Scientist: Our target is a DUF4268 domain-containing protein from Verrucomicrobiota, possibly just one domain of it. The site is mostly loops, with some helix and strand, and the binder is a helical miniprotein of 92 residues.

Target sequence: MKKVFPLVSERHKPARLVEQIKGEVKKYLKRERNKSLPDDHDYWGFNCRLGQESGSAKVCHEKEIGKSLDHALAEGWKAIYLEILVEPRKRRSK

Starting binder: MSREEIIRELEEADQTVYRVAEQNNMDRELMDLLDYLEFAIDVFENNEPRDVKIQQLDGILEGLEALIRRFPGIPELREVYEKIVRLKRAVQ

Backbone model:
Amino acid sequence: MKKVFPLVSERHKPARLVEQIKGEVKKYLKRERNKSLPDDHDYWGFNCRLGQESGSAKVCHEKEIGKSLDHALAEGWKAIYLEILVEPRKRRSK
Amino acid sequence: MSREEIIRELEEADQTVYRVAEQNNMDRELMDLLDYLEFAIDVFENNEPRDVKIQQLDGILEGLEALIRRFPGIPELREVYEKIVRLKRAVQ
């Protein structure tokens, strides 16, 4: 997925919006991990980037997205660009 | 320490954690650590910014701390932890 998530809303406080984003990310990762792998691949990997906007987004690991969202909340960001691209990967150590 | 040397050390850590996972029924948290290690290797191979490199090593250390608490009788996990601490110092 490639999405911009607002952290400003008439209905919800920024902290609640962050928790909703965390829930959406968790569901997305679980769904993609459950898909059948192509032959000659061992697991589903994720290429994640996160920032205030797409042009400034930095690489991060999917396990760090929650902490990065909490950082964005604490820093008062108005929006979050989140990119999560799924790819099949081969284990390095097999 | 060169980037190539750091990558080699991370690959050794990956091999060690894979062996530990094989000995522990491919435990989900050990496999999650492998995924993180292999992502970190990609980060170094792509020569991402230093702060991104350090973020990955910190995440791996946090995962190892939890695993060491869960598996206190597996010395290889502490050995990998010490290696990652040394690599983090070399990057800083």

Colleague: All the structures and binding effects here are predictions, so they may be mistaken. The binder's first two helices meet the target's R91 to K94 loop, while its second and third meet the stretch from K58 to K67.

Scientist: What does D42E do, in the binder's second helix?

Colleague: It scores about level with the starting design, which we keep. D42 forms a salt bridge with the target's R92. The longer glutamate gives that up and lies near the target's E87, a like charge, yet at no apparent cost.

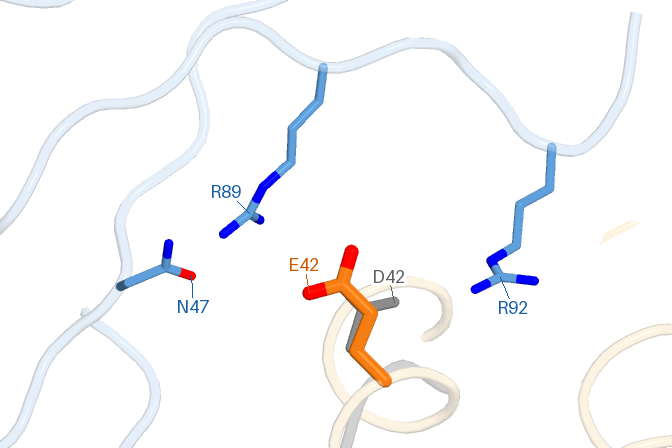
D42E near target N47, R89 and R92, with the old side chain gray, the new one orange and target residues blue. Only one of the repeated predictions is pictured each time, with dashes for its possible hydrogen bonds; the text counts only contacts that most of the models share.

Scientist: And Q55M, in the third helix?

Colleague: That mutant scores below the start. Q55 only grazes the target's V59, while methionine rests against its E64. A greasy side chain may be a poor neighbor for that carboxylate.

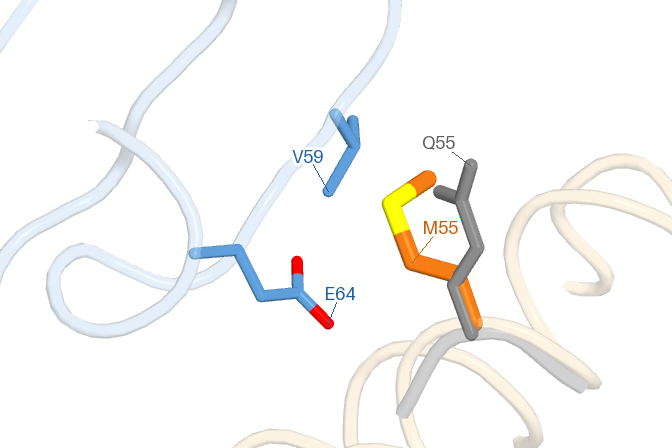
Q55M with target V59 and E64.

Scientist: What about I41W, in the second helix?

Colleague: It scores far below the start. I41 lies against the target's R92, and with tryptophan there is no reliable pose. The large ring probably doesn't fit beside the arginine.

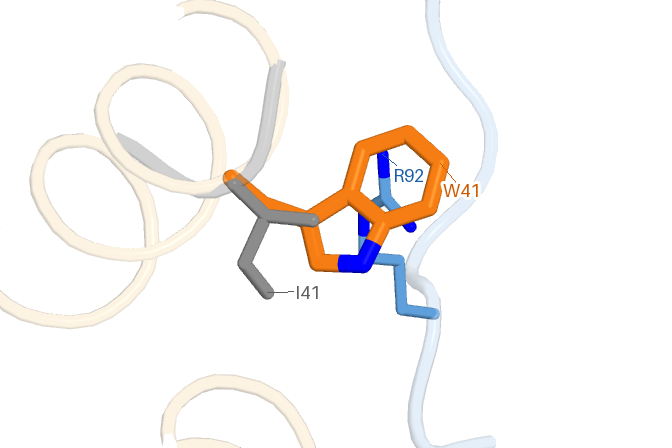
I41W laid onto the earlier pose, beside target R92.

Scientist: How does V52S fare, in the third helix?

Colleague: Far below the start as well. V52 makes a nonpolar contact with the target's V59, and with serine the binder's placement becomes uncertain. A small hydroxyl side chain presumably cannot replace that fit.

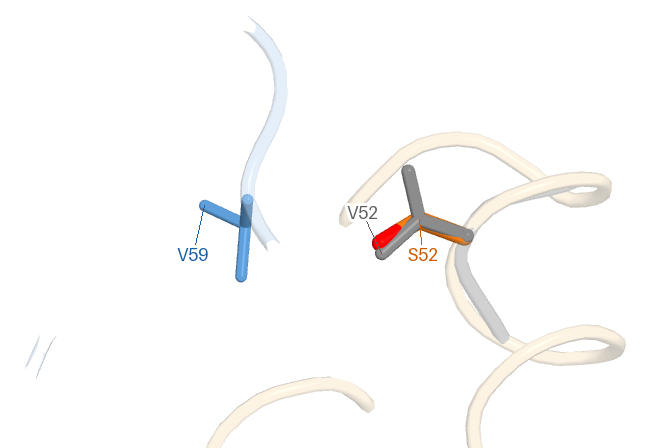
V52S placed on the earlier pose, with target V59.

Scientist: And D14E, in the first helix?

Colleague: The mutant scores far below the start. Glutamate keeps the hydrogen bond to the target's S93 and leans on R92 and S93. However, the binder's E11 loses its salt bridge to R92, and Q15 its backbone hydrogen bond to S93. The extra length may disturb how this loop sits.

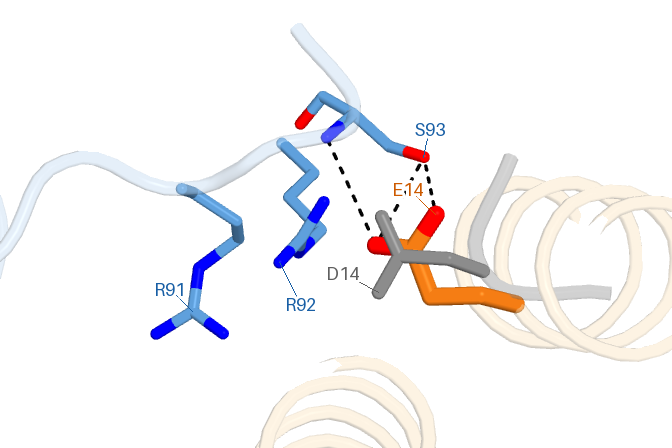
D14E with target R91, R92 and S93.

Scientist: What happens with Q56A, in the third helix?

Colleague: It scores above the start and becomes the best design so far. Glutamine only brushes the target's V59, C60 and H61, and alanine makes no lasting contact. The binder also loses E11's bridge to R92, D35's contact with Y43 and Y36's with K63, so contacts don't explain the gain. Alanine may relieve crowding or steady the helix.

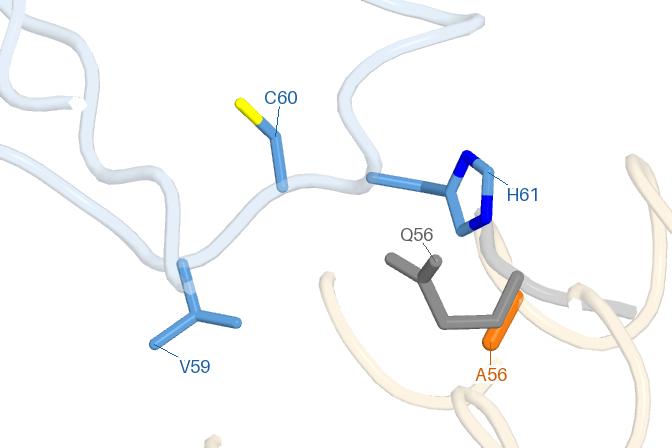
Q56A near target V59, C60 and H61.

Scientist: With Q56A in place, what does T16K do?

Colleague: It scores about the same as the best design so far and isn't kept. Neither side chain at this first-helix position engages the target, which may be why the added charge matters little.

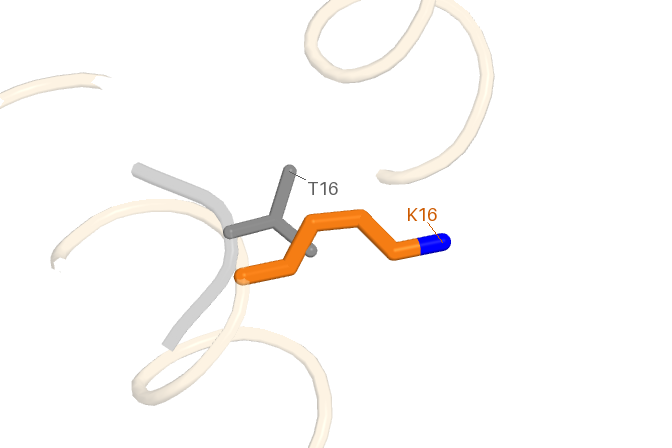
T16K, with no target residue close enough to draw.

Scientist: And F39L, in the second helix?

Colleague: That scores far below the best design so far. F39 spreads across the target's V59, C60 and H61, whereas the leucine mutant has no dependable pose. Being hydrophobic seems insufficient here, and the broad, flat ring probably matters.

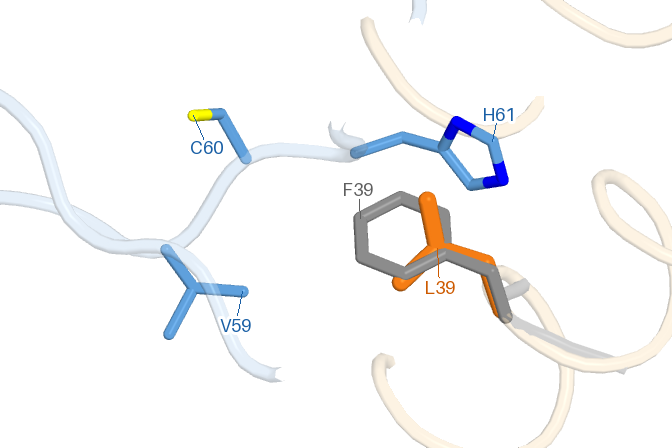
F39L overlaid on the earlier pose, with target V59, C60 and H61.

Scientist: Back at binder position 52, what about V52Y?

Colleague: Tyrosine scores far below valine. Both touch the target's K58 in this background, but the binder's D51 loses its salt bridge to K58, and E38 stops lying against R91. Taken with serine, this suggests the spot suits a compact nonpolar side chain.

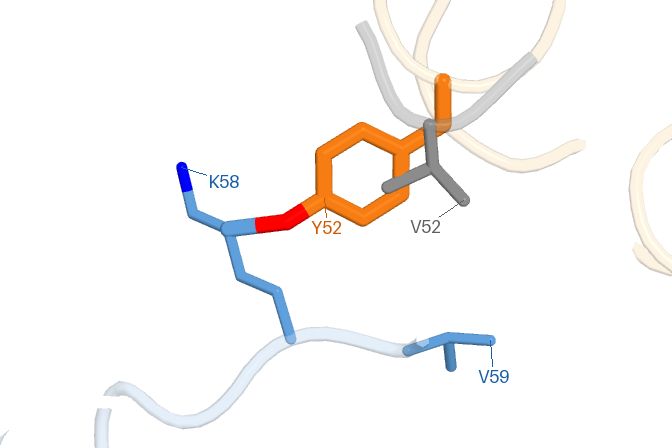
V52Y with target K58 and V59.

Scientist: How about Y36N, in the second helix?

Colleague: It lands far below the best design so far. Y36 rests on the target's H61 and E64 and hydrogen-bonds to E64. With asparagine no trustworthy pose emerges, perhaps because it has neither the ring's surface nor its reach.

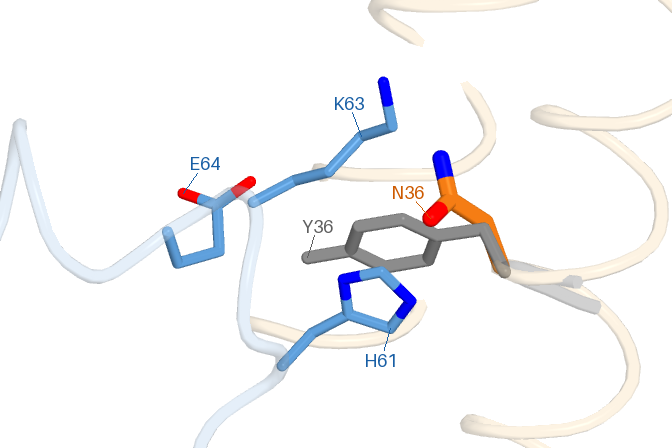
Y36N set on the earlier pose, with target H61, K63 and E64.

Scientist: What about N25G+M26H, in the loop after the first helix?

Colleague: Together they score above the best design so far, and both are carried forward. Neither position has a persistent target contact before or after. Elsewhere, the binder's D35 regains Y43, E38 bridges to R92, and Q55 hydrogen-bonds to E64, while Y18 leaves R91 and D32 leaves K63. The altered loop may adjust how the helices sit, but neither change can be credited alone.

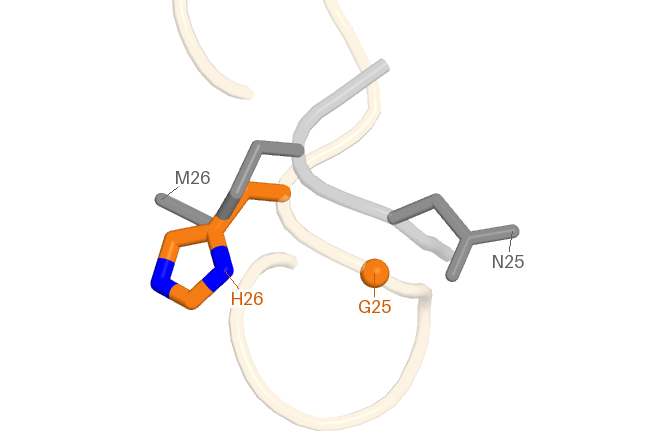
N25G+M26H, with no target residue near enough to show.

Scientist: And Y36W+E48D, in the second helix and the loop after it?

Colleague: The pair scores far below the best design so far. Tryptophan still covers the target's H61 and E64 but loses the hydrogen bond to E64. The shorter D48 hardly reaches the target's V59, which E48 lay against. Despite some new polar contacts elsewhere, the binder also loses E38's bridge to R92, M31's contact with R91 and V52's with K58. Either change could be responsible.

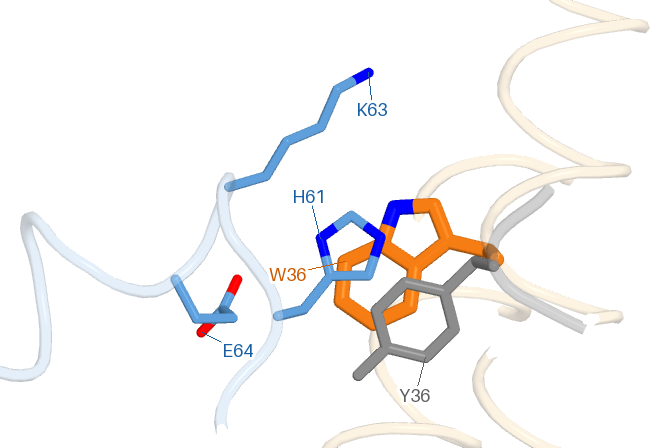
Y36W with target H61, K63 and E64.

Scientist: What does L34F do, in the second helix?

Colleague: It scores below the best design so far. Leucine skims the target's R91 and phenylalanine presses against it, but the binder's E38 loses its contact with R91, and Y18 its contact with S93. The ring may gain its contact at its neighbors' expense.

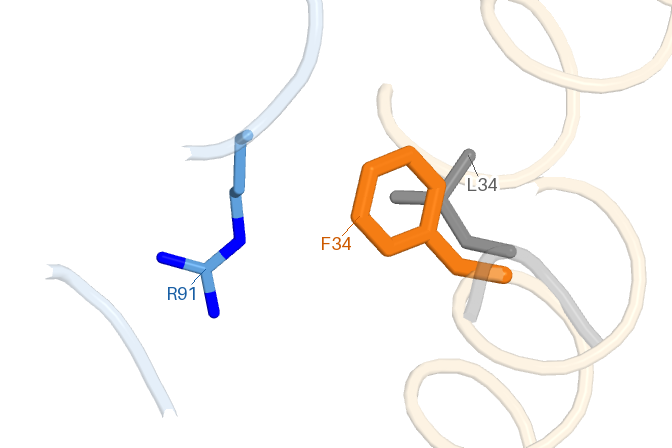
L34F beside target R91.

Scientist: And the binder's E62D, in the third helix?

Colleague: Aspartate scores below glutamate here. E62 forms a salt bridge with the target's K67, which D62 scarcely reaches. Among other shifts, the binder's Q55 loses its hydrogen bond to E64. The charge is unchanged, so length is the likely issue.

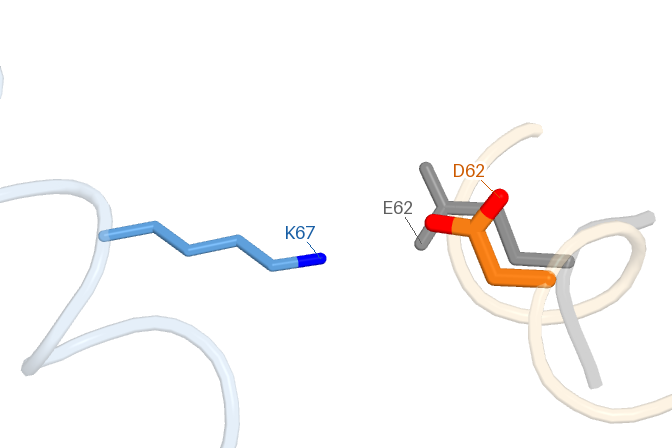
Binder E62D with target K67.

Scientist: How does Y36Q fare?

Colleague: This mutant scores far below the best design so far. Tyrosine's contacts with the target's H61 and E64 give way to an uncertain pose. Glutamine is longer than asparagine and can hydrogen-bond too, so an amide alone seems no substitute for the ring and its hydroxyl.

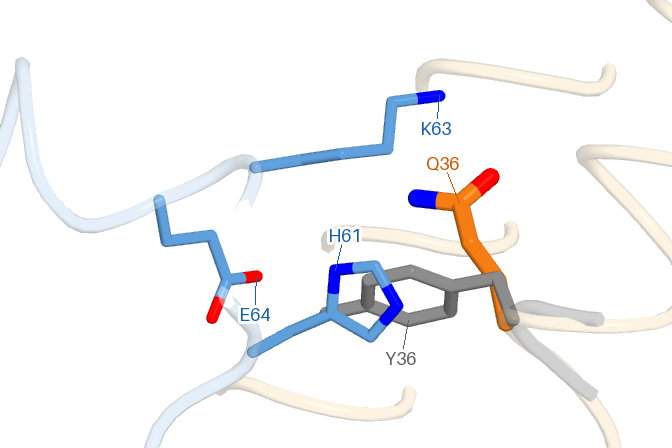
Y36Q superimposed on the earlier pose, with target H61, K63 and E64.

Scientist: What about E38M, in the second helix?

Colleague: Methionine scores far below glutamate. E38 lies against the target's R91 and R92, bridging to R92 and hydrogen-bonding to its backbone. M38 merely grazes the target's Y43. The binder's D14 trades S93 for R92, and D35 leaves Y43 and R91 for H61, near the target's like-charged E62. The carboxylate probably holds this region in register.

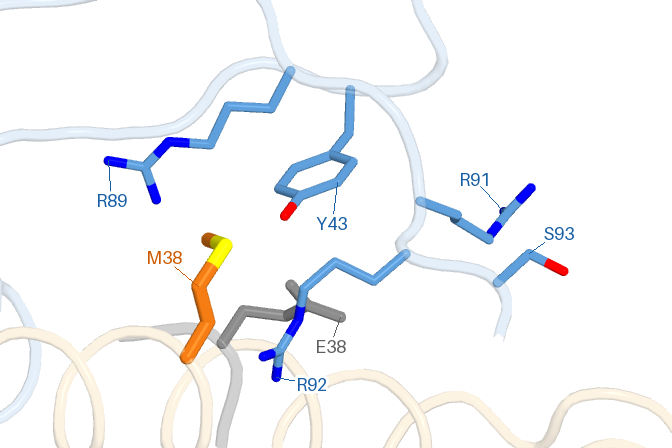
E38M with target Y43, R89, R91, R92 and S93.

Scientist: And E38D?

Colleague: It scores above the best design so far and takes its place. Aspartate keeps the salt bridge, backbone hydrogen bond and close contact with the target's R92, though it no longer lies against R91. Unlike methionine it retains the charge, and its shorter, less flexible side chain may hold R92 more neatly.

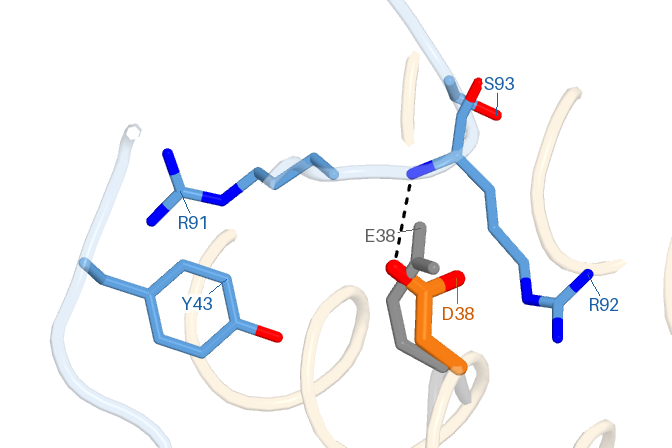
E38D with target Y43, R91, R92 and S93.

Scientist: What happens with D35N+Q55E, in the second and third helices?

Colleague: They score far below the best design so far, and the pose moves. N35 still touches the target's Y43 but loses the salt bridge to R91. E55 loses Q55's hydrogen bond to the target's E64, which it might repel. The binder's Y36 and D38 also lose their hydrogen bonds to E64 and the R92 backbone. The two effects can't be separated.

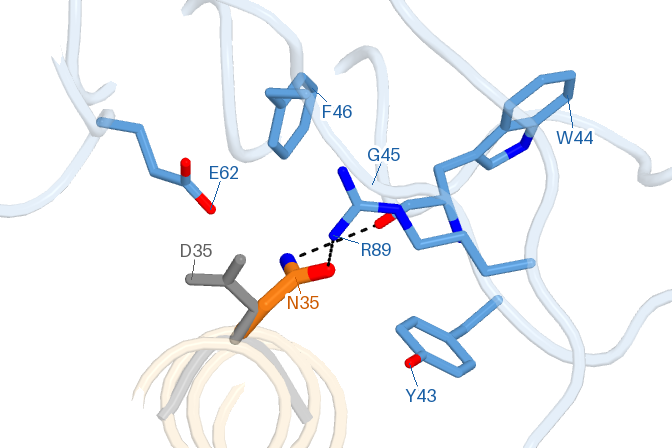
D35N with the old binder laid onto the new pose, near target Y43, W44, G45, F46, E62 and R89.

Scientist: Which design comes out best overall?

Colleague: The one carrying N25G+M26H+E38D+Q56A. It scores far above the start, and its interface is predicted with confidence.

Final binder: MSREEIIRELEEADQTVYRVAEQNGHDRELMDLLDYLDFAIDVFENNEPRDVKIQALDGILEGLEALIRRFPGIPELREVYEKIVRLKRAVQ

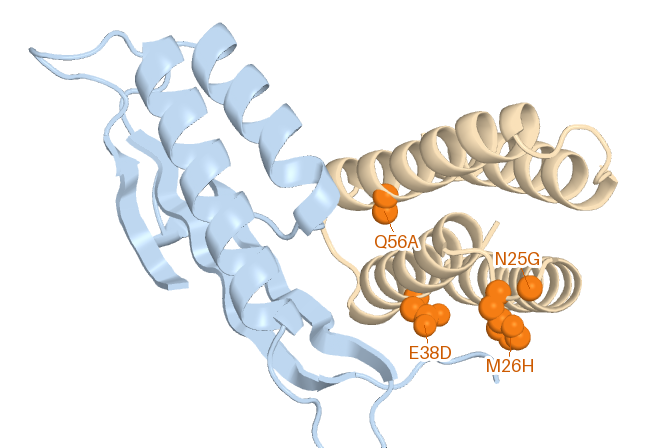
The final complex, with the target pale blue, the binder pale orange and side chains that differ from the start as orange spheres.

Scientist: So what does this target want from a binder?

Colleague: The predictions favor acids facing its basic side chains, with the right reach. That means a short D38 at the target's R92 and a longer binder E62 at K67, alongside D35 at R91 and D51 at K58. The binder's D42 and E45 also pair with R92, though position 42 tolerates glutamate. D14 suits the target's S93.

They also favor aromatic F39 and Y36 across the target's V59 to E64 stretch, compact nonpolar V52 and I41 against V59 and R92, and Q55 as a hydrogen-bond partner for E64. Alanine at binder position 56 and the G25 and H26 pair are preferred without steady contacts of their own.

They argue against bulky rings at binder positions 34, 41 and 52, shrinking 36, 39 or 52, lengthening 14, and methionine at 38 or 55.